The target was the DifB protein: MPDATDKPGPKPKKPSRAAVAKWERVRAFALDLPGATEEFPWGESVAKIHKKVFVFLGVADGSYPLGVTVKLTDEVTHTHALTAPGAEPAGYGLGRSGWVRIPLEEKGAPSAELLCDWVEESYRTIAPKKRVAELDDTRSG

The starting binder was a nanobody, numbered sequentially along its chain: QLQLVESGGGLVQAGGSMRLSCAASRNFDIIGMGWHRQAPGKQRELVAKIFLTGISYADSVKGRFTISRDNTKNTVYLQMNSLKVEDTAVYYCAAILDYTLPIYWGQGTQVTVSS

Co-folded model of the target and the binder:
Amino acid sequence: MPDATDKPGPKPKKPSRAAVAKWERVRAFALDLPGATEEFPWGESVAKIHKKVFVFLGVADGSYPLGVTVKLTDEVTHTHALTAPGAEPAGYGLGRSGWVRIPLEEKGAPSAELLCDWVEESYRTIAPKKRVAELDDTRSG
Amino acid sequence: QLQLVESGGGLVQAGGSMRLSCAASRNFDIIGMGWHRQAPGKQRELVAKIFLTGISYADSVKGRFTISRDNTKNTVYLQMNSLKVEDTAVYYCAAILDYTLPIYWGQGTQVTVSS
Repeated sequence: MPDATDKPGPKPKKPSRAAVAKWERVRAFALDLPGATEEFPWGESVAKIHKKVFVFLGVADGSYPLGVTVKLTDEVTHTHALTAPGAEPAGYGLGRSGWVRIPLEEKGAPSAELLCDWVEESYRTIAPKKRVAELDDTRSG
Repeated sequence: QLQLVESGGGLVQAGGSMRLSCAASRNFDIIGMGWHRQAPGKQRELVAKIFLTGISYADSVKGRFTISRDNTKNTVYLQMNSLKVEDTAVYYCAAILDYTLPIYWGQGTQVTVSS
């Protein structure tokens, strides 16, 4: 019985100011991508494009461990993301489709810049080609 | 279309244990699964969830209930220990897909805790 334990982990501690600032930067970056919208299923922030989630942002209020979850289907990038401290294939079976959860409270957590690169890659994987072209146009100017 | 099939409910004495199961008919695009319950005359409340961000519980069940999953079968479980009469409710499996964010619901299974 692999899941017969009845122990939830201890409640998460409030995230550090530095971790929250990193999270806010990643969230702002995600919502600035072409056509991105934010929704709050079960009270947790997600960013969507064309009805599909491309990043799970969770909450920053300390009620849940701070982290971001992105879809990384390129093998090299996926493997790289899994080397981040505490990173794991996303819970609930989505790891088979390339989703990786990256904790932000761990010592050695990735930089905001790297996290934003992974968010953009997730967006490029999920978004319609027209939206990716819009993004490319903003980058070429 | 996504179907959720619940099992494991029934009658149990206070202090006892019960395990609920919920199997999803397909494994595409699920971003979260969890359990809600609705006691008579009350609003449906979230009891436990697994989201890509992790696991959380309602305060009223922390330490007594454990949610878990079997990734190979798209199945979520709710292990309920130290049951109280107040846990009497219809328990609903719930799922969220990344394509739509309304909650998908199972049919519900009755859990009755007798004193």

All structures and effects here were computed, by predicting and comparing interfaces, rather than measured.

The first step swapped binder Gly34 to Tyr in CDR1, where the glycine had grazed target Trp42. Predicted binding strength seemed far lower than for the starting design, which remained the current lead. No reliable pose emerged, suggesting that there was no room for a large ring.

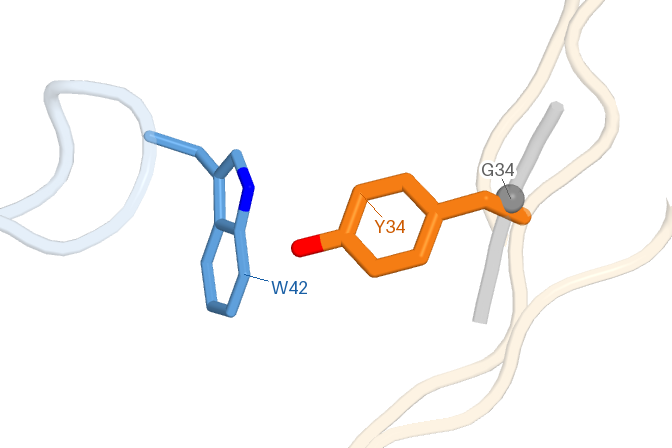
Gly34 to Tyr beside target Trp42, with the old residue gray, the new one orange and the target blue. Dashes in these pictures mark polar contacts in a single prediction; only those that persist from model to model count as bonds in the text.

Next came Ile30 to Tyr, at a CDR1 residue that had brushed target Tyr92 and Leu94. As modelled, the variant probably bound about as strongly, and it was not kept. The tyrosine found no lasting partner, although binder Asp29 gained a salt bridge to target Arg96. Position 30 appeared peripheral.

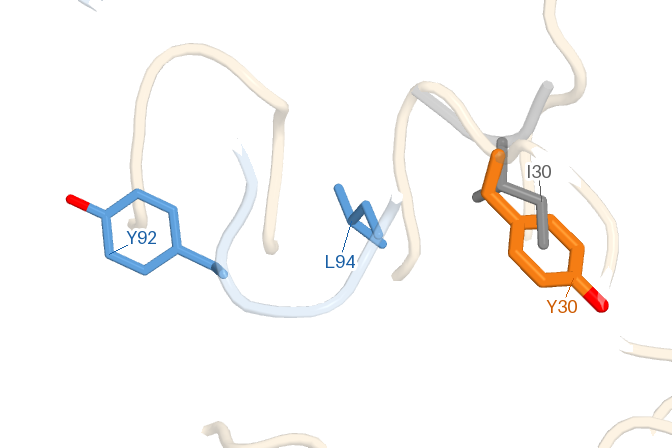
Ile30 to Tyr near target Tyr92 and Leu94.

In CDR2, Thr53 to Asn replaced a residue that had hydrogen-bonded to target Glu44 and, through its backbone, Arg101, while resting on Phe56. By the model's reckoning, this was a stronger binder, and it became the current lead. In a shifted pose, Asn53 hydrogen-bonded to target Glu88 and the Gly91 backbone and lay against Ala90 and Arg101. The longer amide probably reached this loop's polar groups more easily.

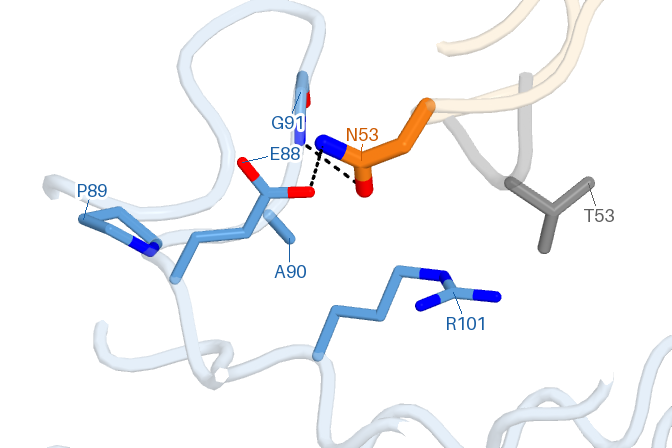
Thr53 to Asn near target Glu88, Gly91 and Arg101, with the old binder laid onto the new pose.

Ile96 to Phe altered a CDR3 residue resting on target Trp42. I'd call this swap a predicted loser, and it was dropped. The ring met target Pro41 as well as Trp42, but binder Tyr99 lost contacts with target Leu94 and Trp99, and binder Thr100 with target Lys51. The extra bulk may have displaced the rest of CDR3.

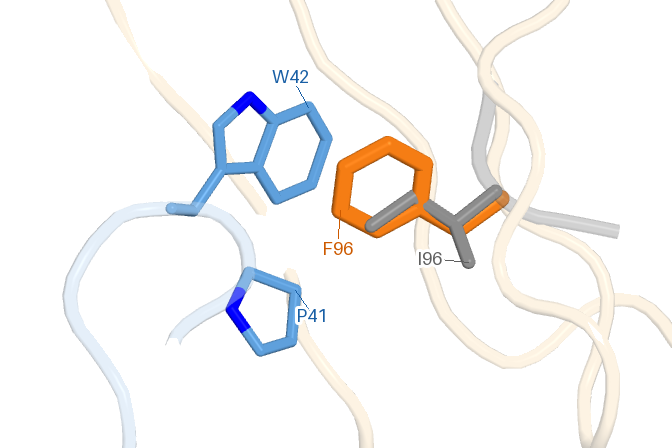
Ile96 to Phe near target Pro41 and Trp42.

Binder Ile30, by now lying against target Tyr92, was revisited with Ile30 to Leu. Computed binding strength seemed level with the current lead, which stayed. Leucine preserved that hydrophobic contact, and binder Asp29 again paired with target Arg96, perhaps offsetting contacts lost by binder Phe51 and Tyr99.

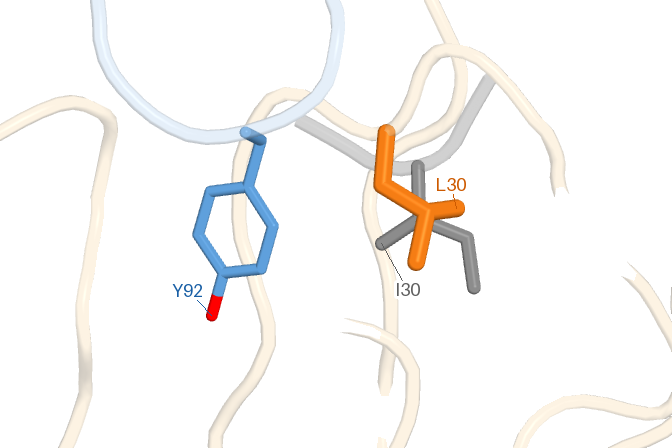
Ile30 to Leu beside target Tyr92.

The next step paired Ile55 to Leu in CDR2 with Leu101 to Asp in CDR3. Ile55 had skimmed target Lys7, Gly9 and Tyr64, while Leu101 had nestled against target Pro41, Lys48 and Val53. The variant was predicted to bind less strongly and was set aside. The pose moved, Leu55 reached target Tyr92, and Asp101 formed a salt bridge with target Lys48 but sat near Glu39. Repulsion and lost hydrophobic packing may have outweighed the bridge, though neither swap was tested alone.

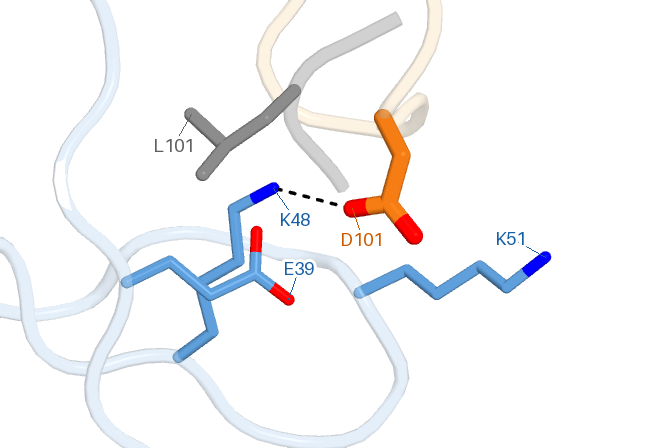
Leu101 to Asp near target Glu39, Lys48 and Lys51, with the old binder laid onto the new pose.

Gly32 to Tyr changed a CDR1 residue in faint contact with target Trp42 and Tyr92. By the model's reckoning, the variant was a far weaker binder, so glycine stayed. It could not be placed with confidence, plausibly because the ring crowded those two aromatics.

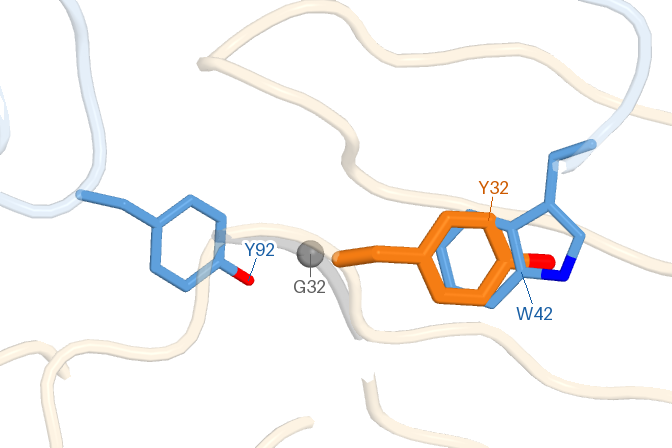
Gly32 to Tyr near target Trp42 and Tyr92, with the variant laid onto the earlier pose.

Lys49 to Phe and Phe51 to Val came together in CDR2. Lys49 had lain along target Trp42, hydrogen-bonded to its backbone and formed a salt bridge with Glu44. Phe51 had touched target Pro41, Trp42, Glu44 and Phe56. I'd call the pair a heavy loser for predicted binding, and it was discarded. No dependable pose remained. Losing the lysine's polar bonds, the ring's broad packing or both could have been responsible.

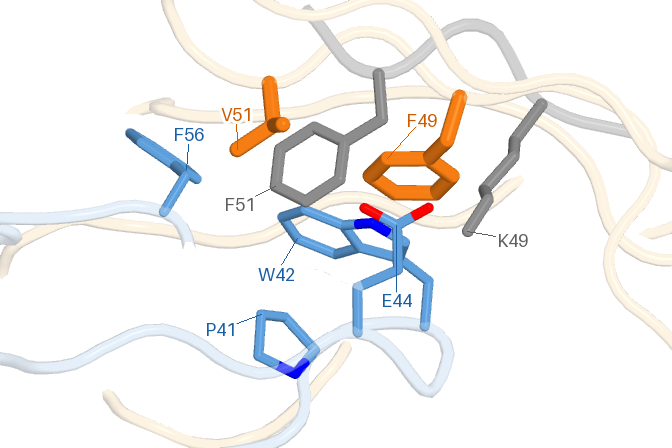
Lys49 to Phe and Phe51 to Val near target Pro41, Trp42, Glu44 and Phe56.

Gly32 to Ala was then combined with Tyr99 to Gln in CDR3. The glycine had only grazed target Trp42 and Tyr92. The tyrosine had touched target Lys52, Leu94 and Trp99, with hydrogen bonds to Trp99 and, backbone to backbone, Val53. Predicted binding strength seemed higher, and both swaps entered the current lead. Ala32 settled against target Trp42, while Gln99 kept the backbone bond and touched target Lys52, Val53 and Trp99. A methyl group may have filled a gap too small for tyrosine, but the credit could not be divided between the swaps.

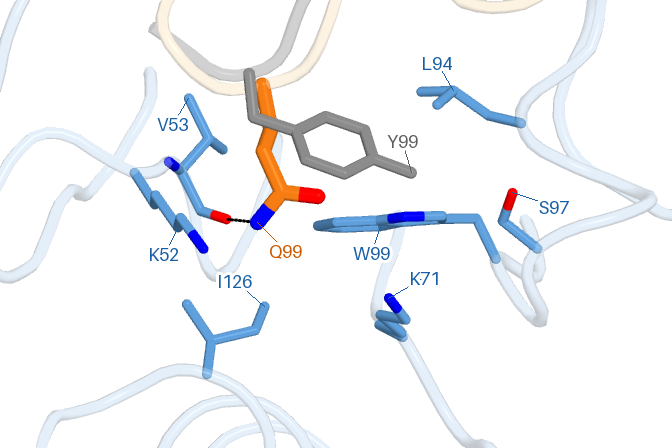
Tyr99 to Gln near target Lys52, Val53, Leu94 and Trp99.

In CDR1, Ile30 to Val accompanied Ile31 to Lys. Ile30 had leaned on target Tyr92, and Ile31 on target Phe56 and Leu94. As modelled, the variant probably bound far less strongly, and it was dropped. It had no convincing pose. Burying a charge against hydrophobic residues was the likelier cause, since position 30 had tolerated other swaps, but this was not isolated.

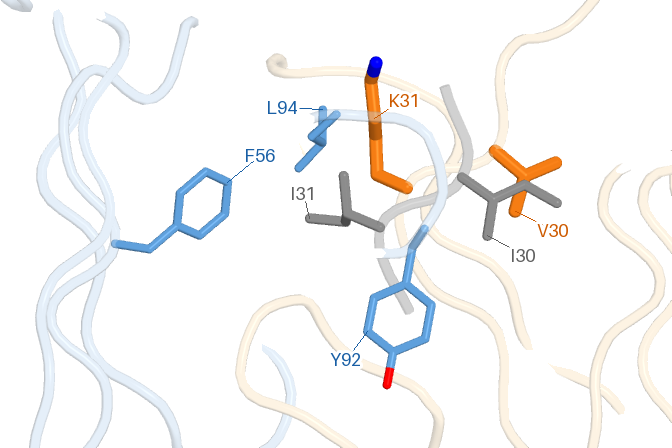
Ile30 to Val and Ile31 to Lys near target Phe56, Tyr92 and Leu94.

Ile96 to Leu returned to the CDR3 contact with target Trp42. By the model's reckoning, the variant was about as good a binder as the current lead, which was retained. Leucine still met Trp42, and its matching size probably explained why it was tolerated better than phenylalanine.

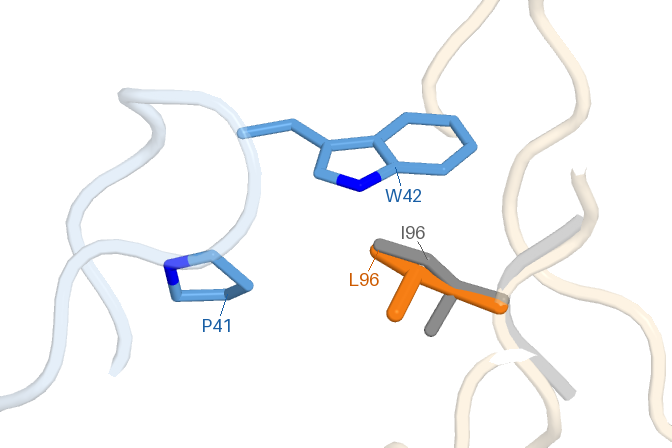
Ile96 to Leu near target Pro41 and Trp42.

Leu52 to Tyr and Ile55 to Trp followed in CDR2. Leu52 had sat against target Phe56, Thr69 and Leu94, whereas Ile55 had just reached target Thr5 and Tyr64. I'd call this pair a predicted loser by a wide margin, and neither swap was kept. Tyr52 added target Gly91 to its contacts, but Trp55 found no stable partner. The pose shifted and binder Asn53 lost its bond to Gly91, so one or both larger rings may have pushed CDR2 out of place.

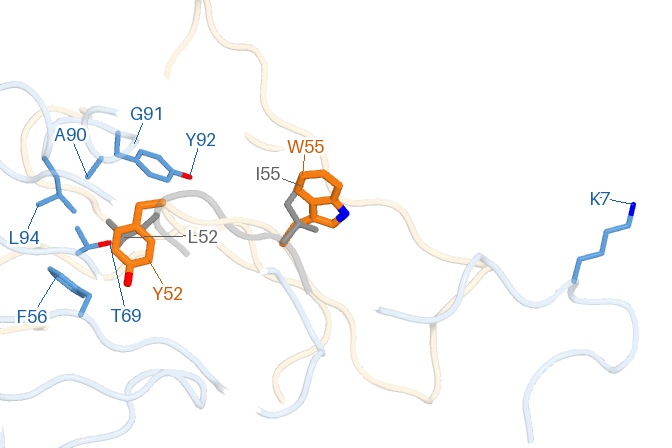
Leu52 to Tyr and Ile55 to Trp with target Phe56, Thr69, Gly91 and Leu94.

Gly54 to Ser added a side chain where CDR2 had brushed target Tyr64. Computed binding strength seemed higher, making this the current lead. Serine fitted against Tyr64, which may have supplied the gain, although binder Gln99 lost its contacts with target Val53 and Trp99. The contacts therefore explained the result only partly.

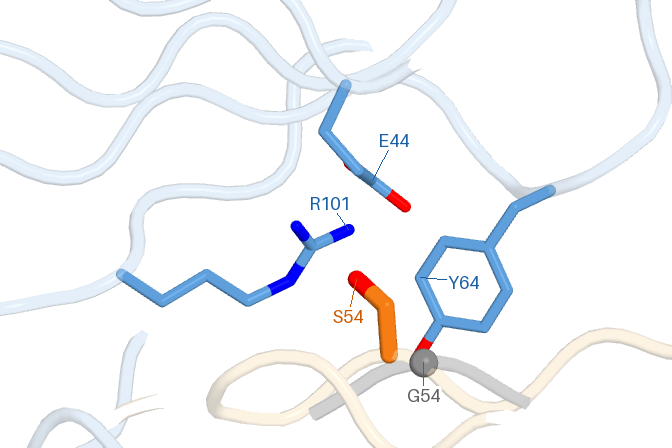
Gly54 to Ser near target Glu44, Tyr64 and Arg101.

Ala32 to Thr and Ile96 to Leu changed two binder residues that had both rested on target Trp42. The variant was predicted to bind far less strongly and was set aside. In an altered pose, Thr32 still touched Trp42, while Leu96 met target Pro41 instead. Because Ile96 to Leu alone had been neutral in an earlier lead, suspicion fell on the branched threonine, or on the combination, in a tight space.

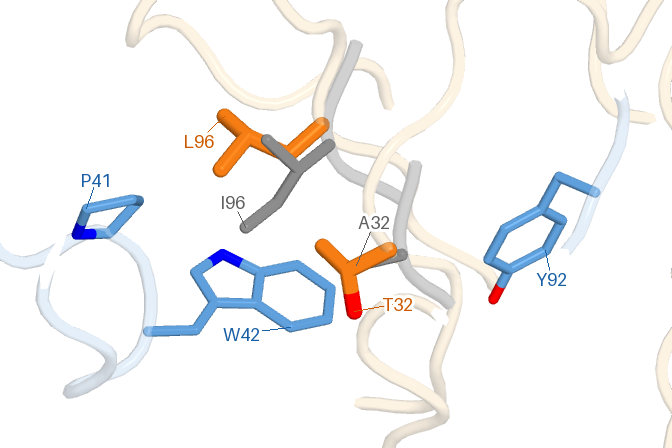
Ala32 to Thr and Ile96 to Leu near target Pro41, Trp42 and Tyr92.

Phe51 to Asp in CDR2 was paired with Ala94 to Met in CDR3. Phe51 had covered target Pro41, Glu44 and Phe56, and Ala94 had touched target Trp42. By the model's reckoning, this was a far weaker binder, and the current lead stood. Met94 kept its contact, but Asp51 lay near the like charge of target Glu44. The pose moved, and binder Met33 and Ile50 lost backbone hydrogen bonds to target Tyr92. Repulsion was a plausible cause, though methionine's bulk could have contributed.

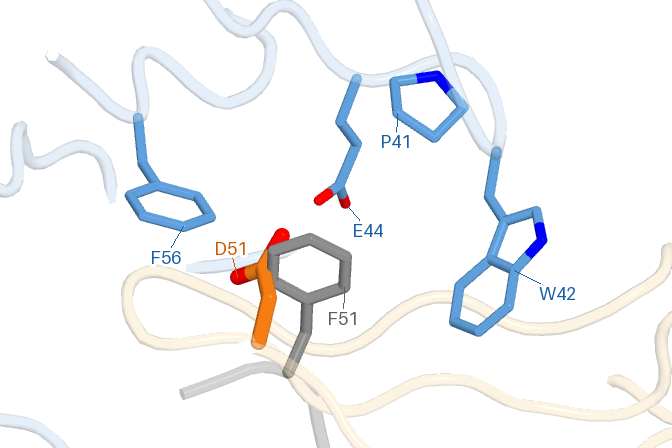
Phe51 to Asp near target Pro41, Trp42, Glu44 and Phe56.

Asp98 to Tyr replaced a CDR3 residue that had scarcely reached target Val53. I'd call it a winner for predicted binding, and it was kept. Tyr98 spread across target Lys52, Val53, Phe56 and Trp99 and hydrogen-bonded to the Val53 backbone, while binder Ser54 gained a hydrogen bond to target Glu44. Tyrosine probably suited this patch because it could both cover nonpolar surface and make a polar bond.

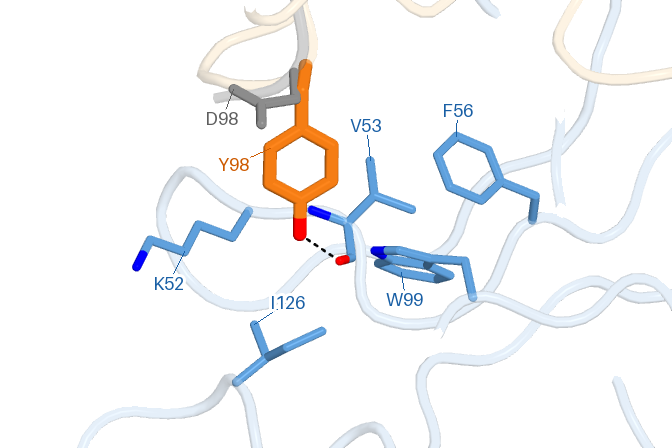
Asp98 to Tyr near target Lys52, Val53, Phe56 and Trp99.

The best design overall carried Gly32 to Ala, Thr53 to Asn, Gly54 to Ser, Asp98 to Tyr and Tyr99 to Gln, and was predicted to bind far better than the start: QLQLVESGGGLVQAGGSMRLSCAASRNFDIIAMGWHRQAPGKQRELVAKIFLNSISYADSVKGRFTISRDNTKNTVYLQMNSLKVEDTAVYYCAAILYQTLPIYWGQGTQVTVSS

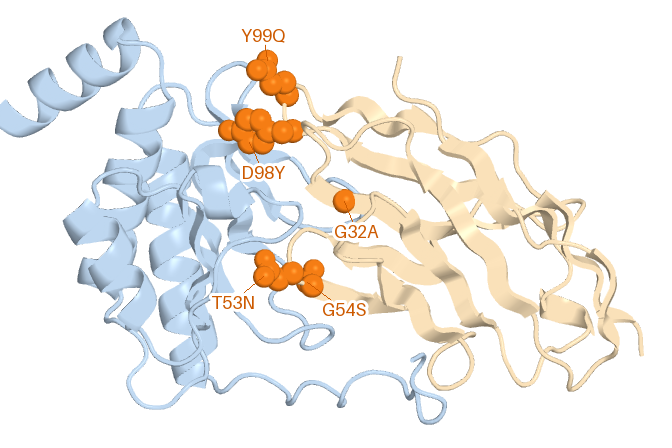
The final complex, with the target pale blue, the binder pale orange and the changed side chains as orange spheres.

The predictions favored a largely hydrophobic grip on the target's aromatics. Binder Ala32, His36, Leu46, Ala94, Ile96 and Ile103 surrounded target Trp42. Binder Ile31, Phe51, Leu52 and Tyr98 covered target Phe56, and binder Ile30, Met33 and Ile50 met target Tyr92. Polar partners completed the fit: a positive Lys49 and a small Ser54 for target Glu44, and the Asn53 amide for the target loop from Glu88 to Gly91.

The preferred binder had small residues at 32 and 34, a medium aliphatic one at 96 and an aromatic at 98, while position 30 was permissive. The predictions disfavored large rings at 32, 34 and 96. With less certainty, because those swaps came in pairs, they also argued against replacing Lys49, enlarging 52 and 55 together, burying a charge at 31, or placing acids at 51 and 101, close to target Glu44 and Glu39.